# Nanobody substitutions against a TlpA family disulfide reductase

Target, a TlpA family protein disulfide reductase from Actinomycetes (possibly one domain of it): MTSIDGQQISLPAAGKPTAVFFFSVGCGECVGGVRSLGEAAASAEDNGTDAQFLAVDMDPREPKETIEGFMEYVEAEHVPAAIDEGAVLSQRFDVAALSTLIIVDADGKVTFRATDPAADTIVAELEKAGA

Starting nanobody: DVQLQESGGGSVQAGGSLTLSCTASGLTGSIILRGWYRQAPGKERELIATIFASGKIYYKDSVQGRFIITRDNTGDNTKSTVTLQMNRLKPEDTAVYYCNTADGGSKGYTWGQGTRVTVSS

A model of the two together, with the target as the first chain:
């Protein structure tokens, strides 16, 4: 799949787990969760934790520029964002609600699912999933 | 309850200017963004400008350099006004203009009722 800025993203990622957060820009309640995802990604990089991170916009009508501004606002620009066109990812992983974080291991299995988990929980669950 | 009220629409000749205003009331403090969209007859609504709480601004290419979005948050967290200064207007700018906002307490965008802009040749 391809992020909004043209980065190629494999899900599952080869040899490592992925934390995926489902949001929309219009969802004010999603701010904390995307911020936590960004913090988890920064922590993983600092600690050498081998994991992939992805923010998925569930509203395909939101323009790329609006998503970019949101990611800047929540200080998560280092996390790739993608649009869930046709609800493909949401259907594949059985995600029905905004503010949902899942962790997908290297085999494509969902090993964790929660609403708005904190950054330290995300990192801990990624480590459990093989990071 | 966040409510948005647009004003400033009207008719103008090509090359003219208009200023649209959007006043938000009922704010709970955590504004993420304020935006302007437009919808020409028979077309889909399109984003033309956004200002985020950080101050970051995005413009659609077709309006960049002609339209200026500004935000006035002076003095009162319960009210916020966003303006769209539209310069060098073209007939292609004819549309209903809508403002919107996303705030930290909401599950979706709040939209205004729209204000009509007509640009004649």
């Amino acid at each position: 799949m391809t992020s909004i800025d043209g980065q190629q993203i494999s899900l599952p990622a080869a040899g490592k787990p992925t934390a995926v957060f489902f949001f929309s820009v219009g969802c004010g309640e999603c701010v904390g969760g995307v911020r936590s995802l960004g913090e988890a990604a920064a922590s993983a990089e600092d600690n050498g934790t081998d994991a992939q991170f992805l923010a998925v916009d569930m509203d395909p009508r939101e323009p790329k520029e609006t998503i970019e501004g949101f990611m800047e606002y929540v200080e998560a620009e280092h996390v790739p964002a993608a649009i869930d066109e046709g609800a493909v990812l949401s259907q594949r992983f059985d995600v029905a609600a905004l503010s949902t974080l899942i962790i997908v291991d290297a085999d494509g299995k969902v090993t964790f699912r929660a609403t708005d988990p904190a950054a330290d929980t995300i990192v801990a669950e990624l480590e459990k999933a093989g990071a | 309850d966040v409510q948005l009220q647009e004003s400033g629409g009207g008719s103008v000749q090509a090359g003219g200017s208009l200023t649209l205003s959007c006043t938000a009331s009922g704010l709970t403090g955590s504004i993420i963004l304020r935006g302007w969209y437009r919808q020409a007859p028979g077309k889909e609504r399109e984003l033309i400008a956004t200002i985020f709480a950080s101050g970051k601004i995005y413009y659609k290419d077709s309006v960049q350099g002609r339209f200026i979005i500004t935000r006035d948050n002076t003095g009162d967290n319960t009210k916020s006004t966003v303006t769209l200064q539209m310069n060098r207007l073209k007939p292609e700018d004819t549309a209903v203009y809508y403002c919107n906002t996303a705030d930290g307490g909401s599950k979706g965008y709040t939209w205004g009722q729209g204000t009509r802009v007509t640009v004649s040749s």

The site combines a loop carrying the target's V25, G26 and C27, helical residues G28, E29, V31 and R35, a loop at R61 to P63, and a helical stretch from E65 to Y73. Numbering is sequential along each chain rather than by an antibody scheme. All structures and outcomes here are a model's predictions, untested by experiment.

At the start, the nanobody's I32, F52 and A53 cover the patch around the target's F70 and Y73, while CDR3 runs along the target's V25 to E29. Each candidate is built on and compared with the template, meaning the best design so far.

## 1. S54->D

With S54->D in CDR2, the nanobody is less likely to bind, by the model. The serine only grazes the target's Y73, and the aspartate variant has no reliable pose. Adding negative charge near a glutamate-rich helix is a plausible cause.

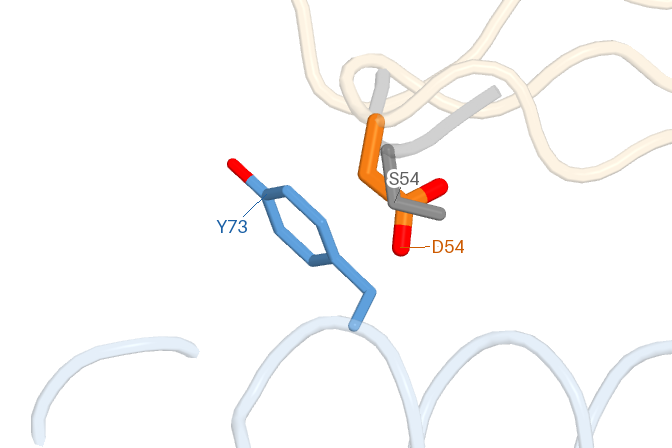
S54->D beside the target's Y73, with the old side chain gray, the new one orange and target residues blue. Only one of the repeated predictions is pictured each time, with dashes for its possible hydrogen bonds; a bond that most other predictions lack is treated as absent in the text.

## 2. A53->R

A53->R makes predicted binding far less likely. This CDR2 alanine rests against the target's Y73, and with arginine the model cannot settle on a complex. A spot that suits a methyl group may have no room for a long, charged side chain.

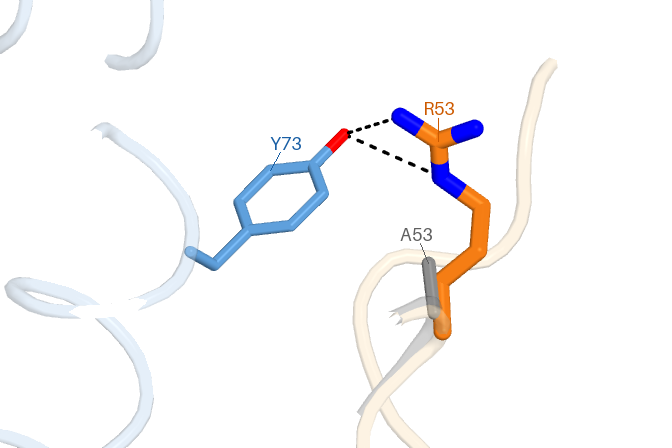
A53->R with the target's Y73.

## 3. I31->R

The model rates I31->R, in CDR1, much less likely to bind. The isoleucine makes only glancing contact with the target's Y73, and the arginine variant cannot be placed with confidence. Positive charge near the target's R35 could be unwelcome, or the isoleucine may help shape its own loop.

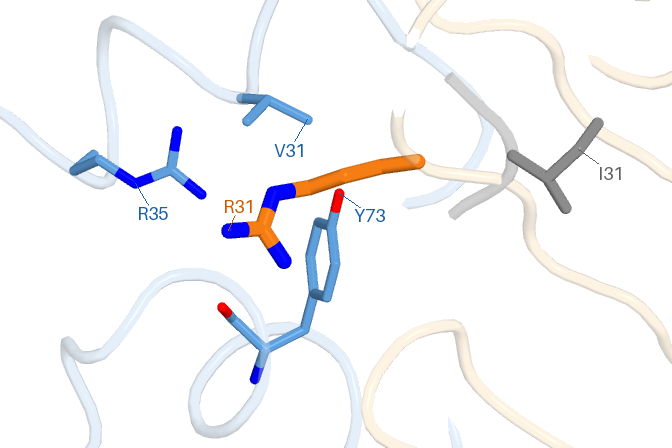
I31->R laid onto the earlier design's pose, with the target's V31, R35 and Y73.

## 4. K56->M

For K56->M in CDR2, the modelled chance of binding drops sharply. The lysine forms a salt bridge with the target's E72, while the methionine variant yields no trustworthy pose. Methionine is similarly long but uncharged, which suggests that charge matters beside this acidic helix.

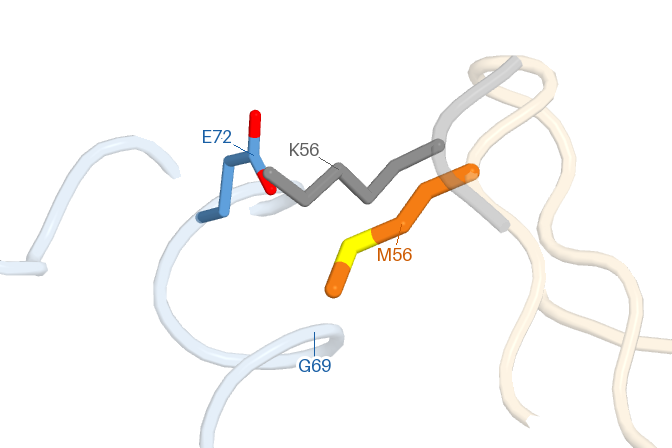
K56->M near the target's G69 and E72.

## 5. K107->I

K107->I in CDR3 is less likely to bind, according to the model. The lysine both lies against the target's E29 and pairs with its charge. Isoleucine keeps the packing but cannot form the salt bridge, the likeliest reason for the decline. The nanobody's F52 also loses contact with the target's F70.

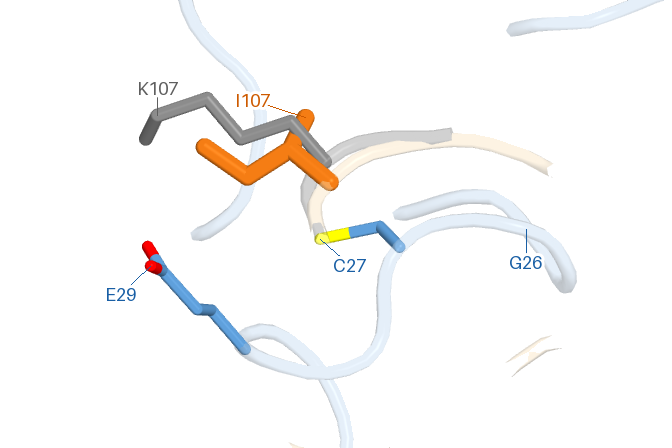
K107->I with the target's G26, C27 and E29.

## 6. D103->V

D103->V in CDR3 raises the predicted likelihood of binding and becomes the template. Aspartate and valine alike only brush the target's G28, so direct contact does not explain it. The nanobody's G105 gains a backbone hydrogen bond to the target's G28, though F52 and K107 stop packing against the target's F70 and E29, respectively. Valine may favor a better loop shape, or simply remove a negative charge near an acidic surface.

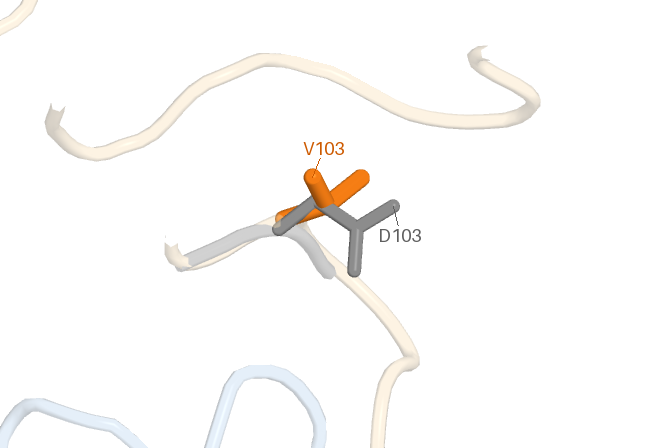
D103->V, with no target residue close enough to be drawn.

## 7. K107->I

On the V103 template, K107->I is far less likely to bind in the model. Here the lysine's contact is its salt bridge to the target's E29. Isoleucine gives that up and merely skims the target's G26, C27 and E29. This time no real packing remains, which may explain the heavier penalty.

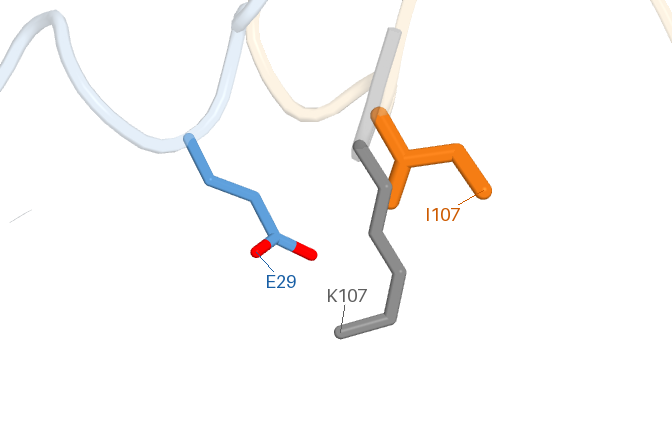
K107->I next to the target's E29.

## 8. G104->E

With G104->E in CDR3, predicted binding becomes far more likely, and the substitution is carried forward. Glycine hardly reaches the target's G28. Glutamate lies against the target's V31 and Y73, forms a salt bridge with R35 and hydrogen-bonds to Y73. Its methylene groups appear to suit the nonpolar surface while its carboxylate finds polar partners.

Elsewhere, the nanobody's F52 picks up the target's V25 and F70, and K56 packs against the target's E68. The nanobody's Y109 loses its hydrogen bond to the target's E62.

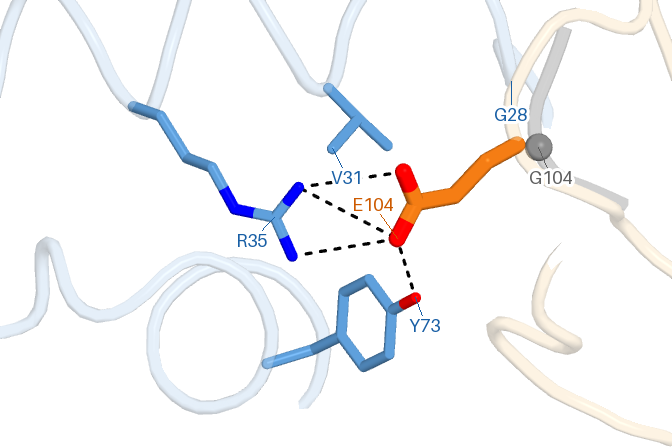
G104->E among the target's G28, V31, R35 and Y73.

## 9. E104->F

E104->F leaves the nanobody much less likely to bind, by the model. Phenylalanine still touches the target's V31, but the salt bridge to R35 goes, along with the packing and hydrogen bond to Y73. The nanobody's K56 and Y58 also lose contacts on the target's helix. Nonpolar bulk seems a poor replacement for the carboxylate.

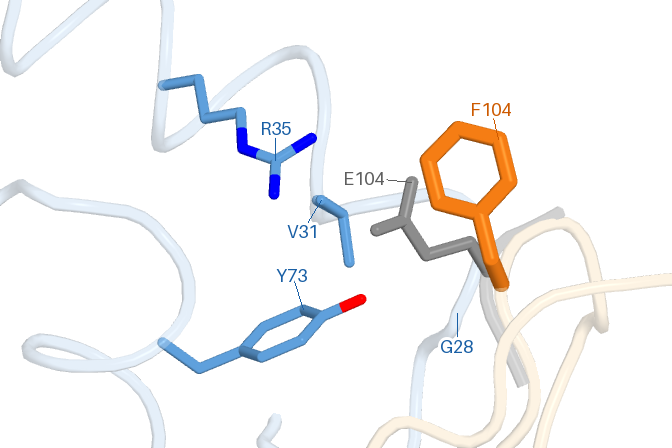
E104->F with the target's G28, V31, R35 and Y73.

## 10. I32->W

The model finds I32->W, in CDR1, less likely to bind. Isoleucine sits against the target's V31, F70 and Y73. Tryptophan keeps these, extends across V25 to G28 and hydrogen-bonds to the V25 backbone. However, the nanobody's F52 loses the target's F70, and K56 trades packing on the target's E68 and G69 for a salt bridge to E72. The large ring may win its contacts by displacing its neighbors.

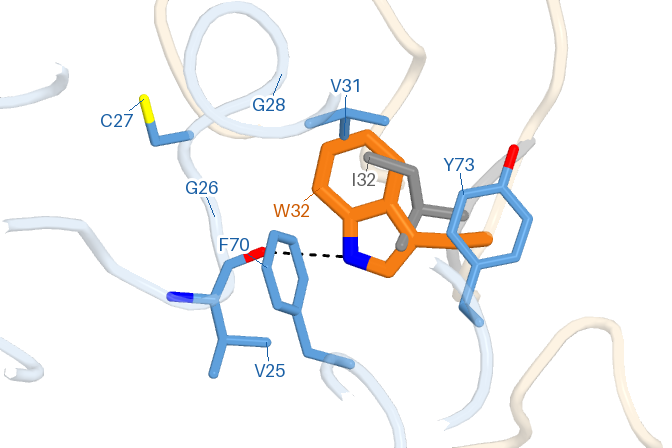
I32->W against the target's V25 to G28, V31, F70 and Y73.

## 11. K56->N

K56->N lowers the modelled likelihood of binding. In this template the lysine lies along the target's E68 and G69, whereas the shorter asparagine hydrogen-bonds to E72. The nanobody's F52 and Y58 lose some packing, which new contacts from G108 and Y109 apparently do not offset. Together with the methionine result, this suggests the position needs both length and positive charge.

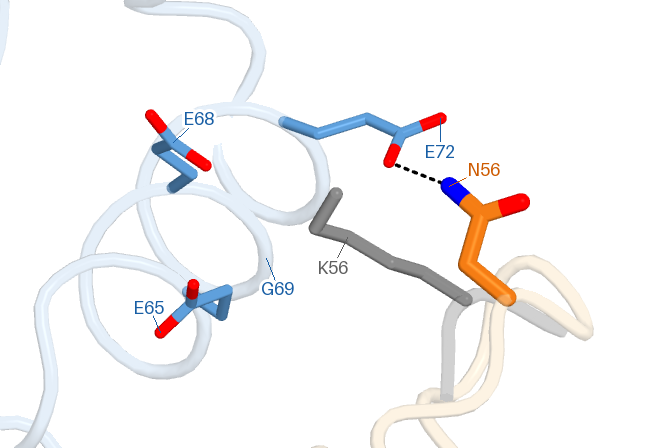
K56->N beside the target's E65, E68, G69 and E72.

## 12. F52->Y

Binding is predicted to be less likely with F52->Y in CDR2. Phenylalanine contacts the target's V25, T66, G69 and F70. Tyrosine hydrogen-bonds to the side chain and backbone of T66 and stays on G69, but leaves V25 and F70. The nanobody's K56 and Y58 lose packing too. Satisfying the added hydroxyl probably draws the ring away from its nonpolar partners.

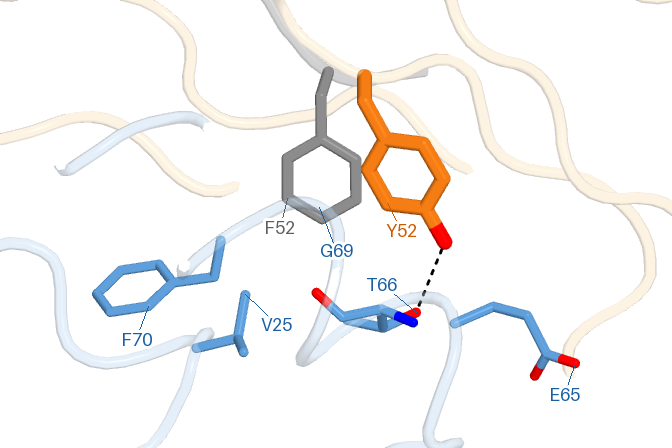
F52->Y with the target's V25, E65, T66, G69 and F70.

## 13. S54->D

Applied to the V103/E104 template, S54->D is far less likely to bind, by the model. Serine makes only marginal contact with the target's E72, and aspartate puts a negative charge close to that glutamate. Repulsion is the natural inference, and it fits candidate 1 as well. The nanobody's K56 regains its salt bridge to the target's E72, but F52, K56 and Y58 each lose packing.

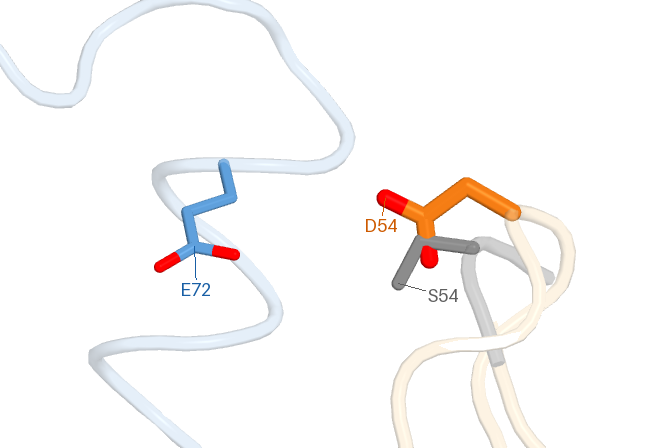
S54->D near the target's E72.

## 14. G108->T

G108->T in CDR3 comes out less likely to bind in the prediction. Both residues scarcely touch the target's G26, so the local contacts explain little. The nanobody's Y109 gains hydrogen bonds to the target's G26 and E62, while F52 comes away from the target's V25 and F70. A branched residue may restrict a backbone that benefits from glycine's freedom.

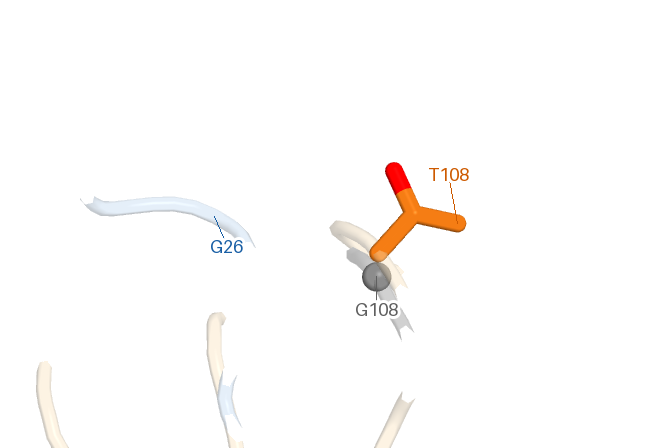
G108->T beside the target's G26.

## 15. S54->T

The model judges S54->T more likely to bind, so it joins the template. Where serine just reaches the target's E72, threonine hydrogen-bonds to it and packs against both E72 and Y73. The extra methyl group probably fills a small gap and steadies the hydroxyl, without the charge that aspartate brings.

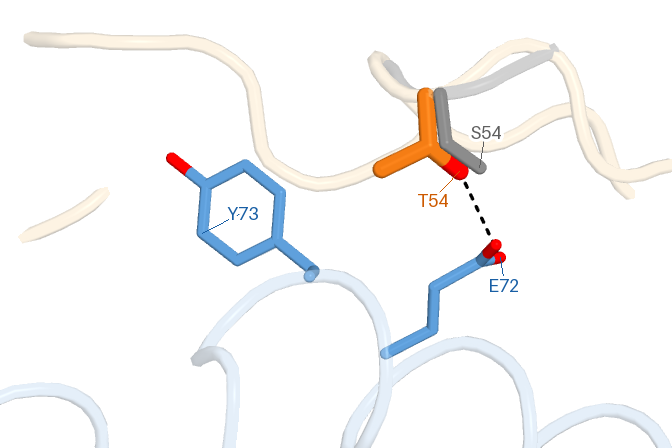
S54->T with the target's E72 and Y73.

## 16. S106->A

S106->A in CDR3 leaves the predicted likelihood of binding essentially unchanged, and the template keeps serine. Both residues hydrogen-bond to the target's G28 and E29 backbone to backbone, so the hydroxyl looks dispensable. The nanobody's K107 swaps its salt bridge with the target's E29 for packing, which hints that a lysine nearby can serve without that exact pairing.

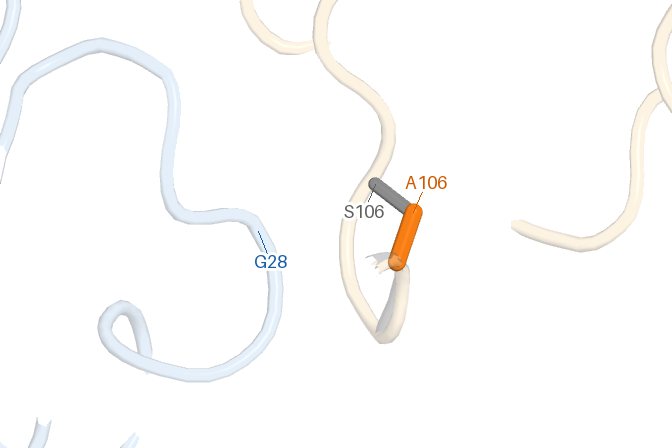
S106->A next to the target's G28.

## 17. E104->G

Reverting with E104->G makes the nanobody far less likely to bind, by the model. Glycine gives up the hold on the target's V31, R35 and Y73, leaving a faint contact with G28. The loss spreads: the nanobody's E44 no longer pairs with the target's R61, F52 leaves the target's V25, and T54 loses its hydrogen bond to the target's E72. The glutamate seems to help seat the whole interface.

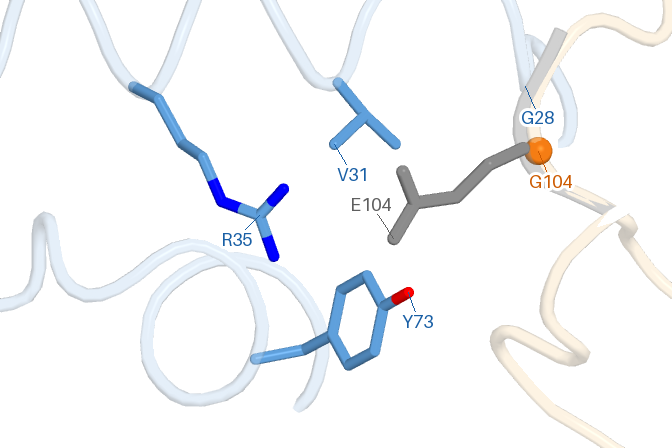
E104->G with the target's G28, V31, R35 and Y73.

## 18. I31->K

I31->K reduces the modelled chance of binding. Like isoleucine, lysine only grazes the target's Y73, but the nanobody's T54 loses its hydrogen bond to the target's E72. The contacts leave the cause uncertain. As with arginine, a long cationic side chain may unsettle the surrounding loops.

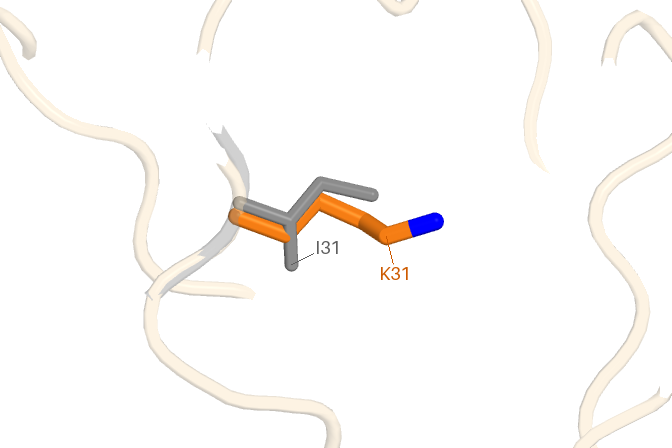
I31->K, with no target residue near enough to be shown.

## What the predictions favor

The best design overall carries S54->T/D103->V/G104->E. It has a confidently predicted interface and is far more likely to bind than the starting nanobody, by the model.

Final nanobody: DVQLQESGGGSVQAGGSLTLSCTASGLTGSIILRGWYRQAPGKERELIATIFATGKIYYKDSVQGRFIITRDNTGDNTKSTVTLQMNRLKPEDTAVYYCNTAVEGSKGYTWGQGTRVTVSS

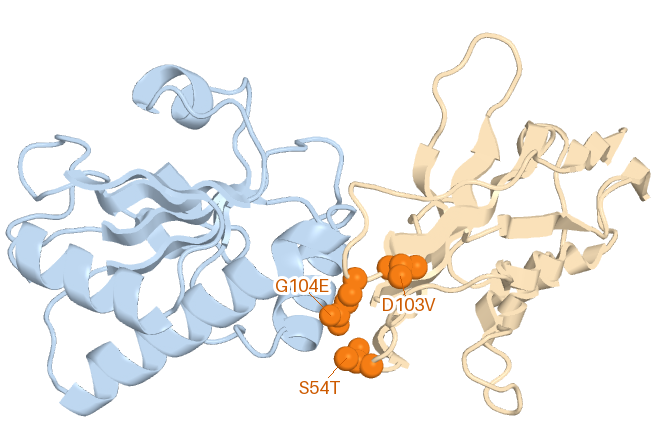
The final complex, with the target pale blue, the nanobody pale orange and side chains that differ from the start as orange spheres.

The predictions favor a closely fitted nonpolar center. The nanobody's I32, F52 and A53 cover the target's V25, V31, F70 and Y73, with L47 and Y58 resting on the target's P63. Tryptophan at 32 and tyrosine at 52 add hydrogen bonds yet fare worse, and arginine at 53 fares far worse.

Around that center, charge should match the local surface. The clearest preference is glutamate at nanobody position 104, reaching the target's R35 and Y73. Position 54 suits a small, neutral threonine beside the target's E72. Lysine is favored at 56, along the acidic helix, and at 107, by the target's E29.

CDR3 also grips the target's G28 and E29 through the backbone of G105 and S106. The model accepts alanine at 106 and prefers valine at 103 and glycine at 108, perhaps for loop shape. It disfavors aspartate at 54, arginine or lysine at 31, uncharged replacements at 56, 104 and 107, and new contacts that come at the cost of F52's packing.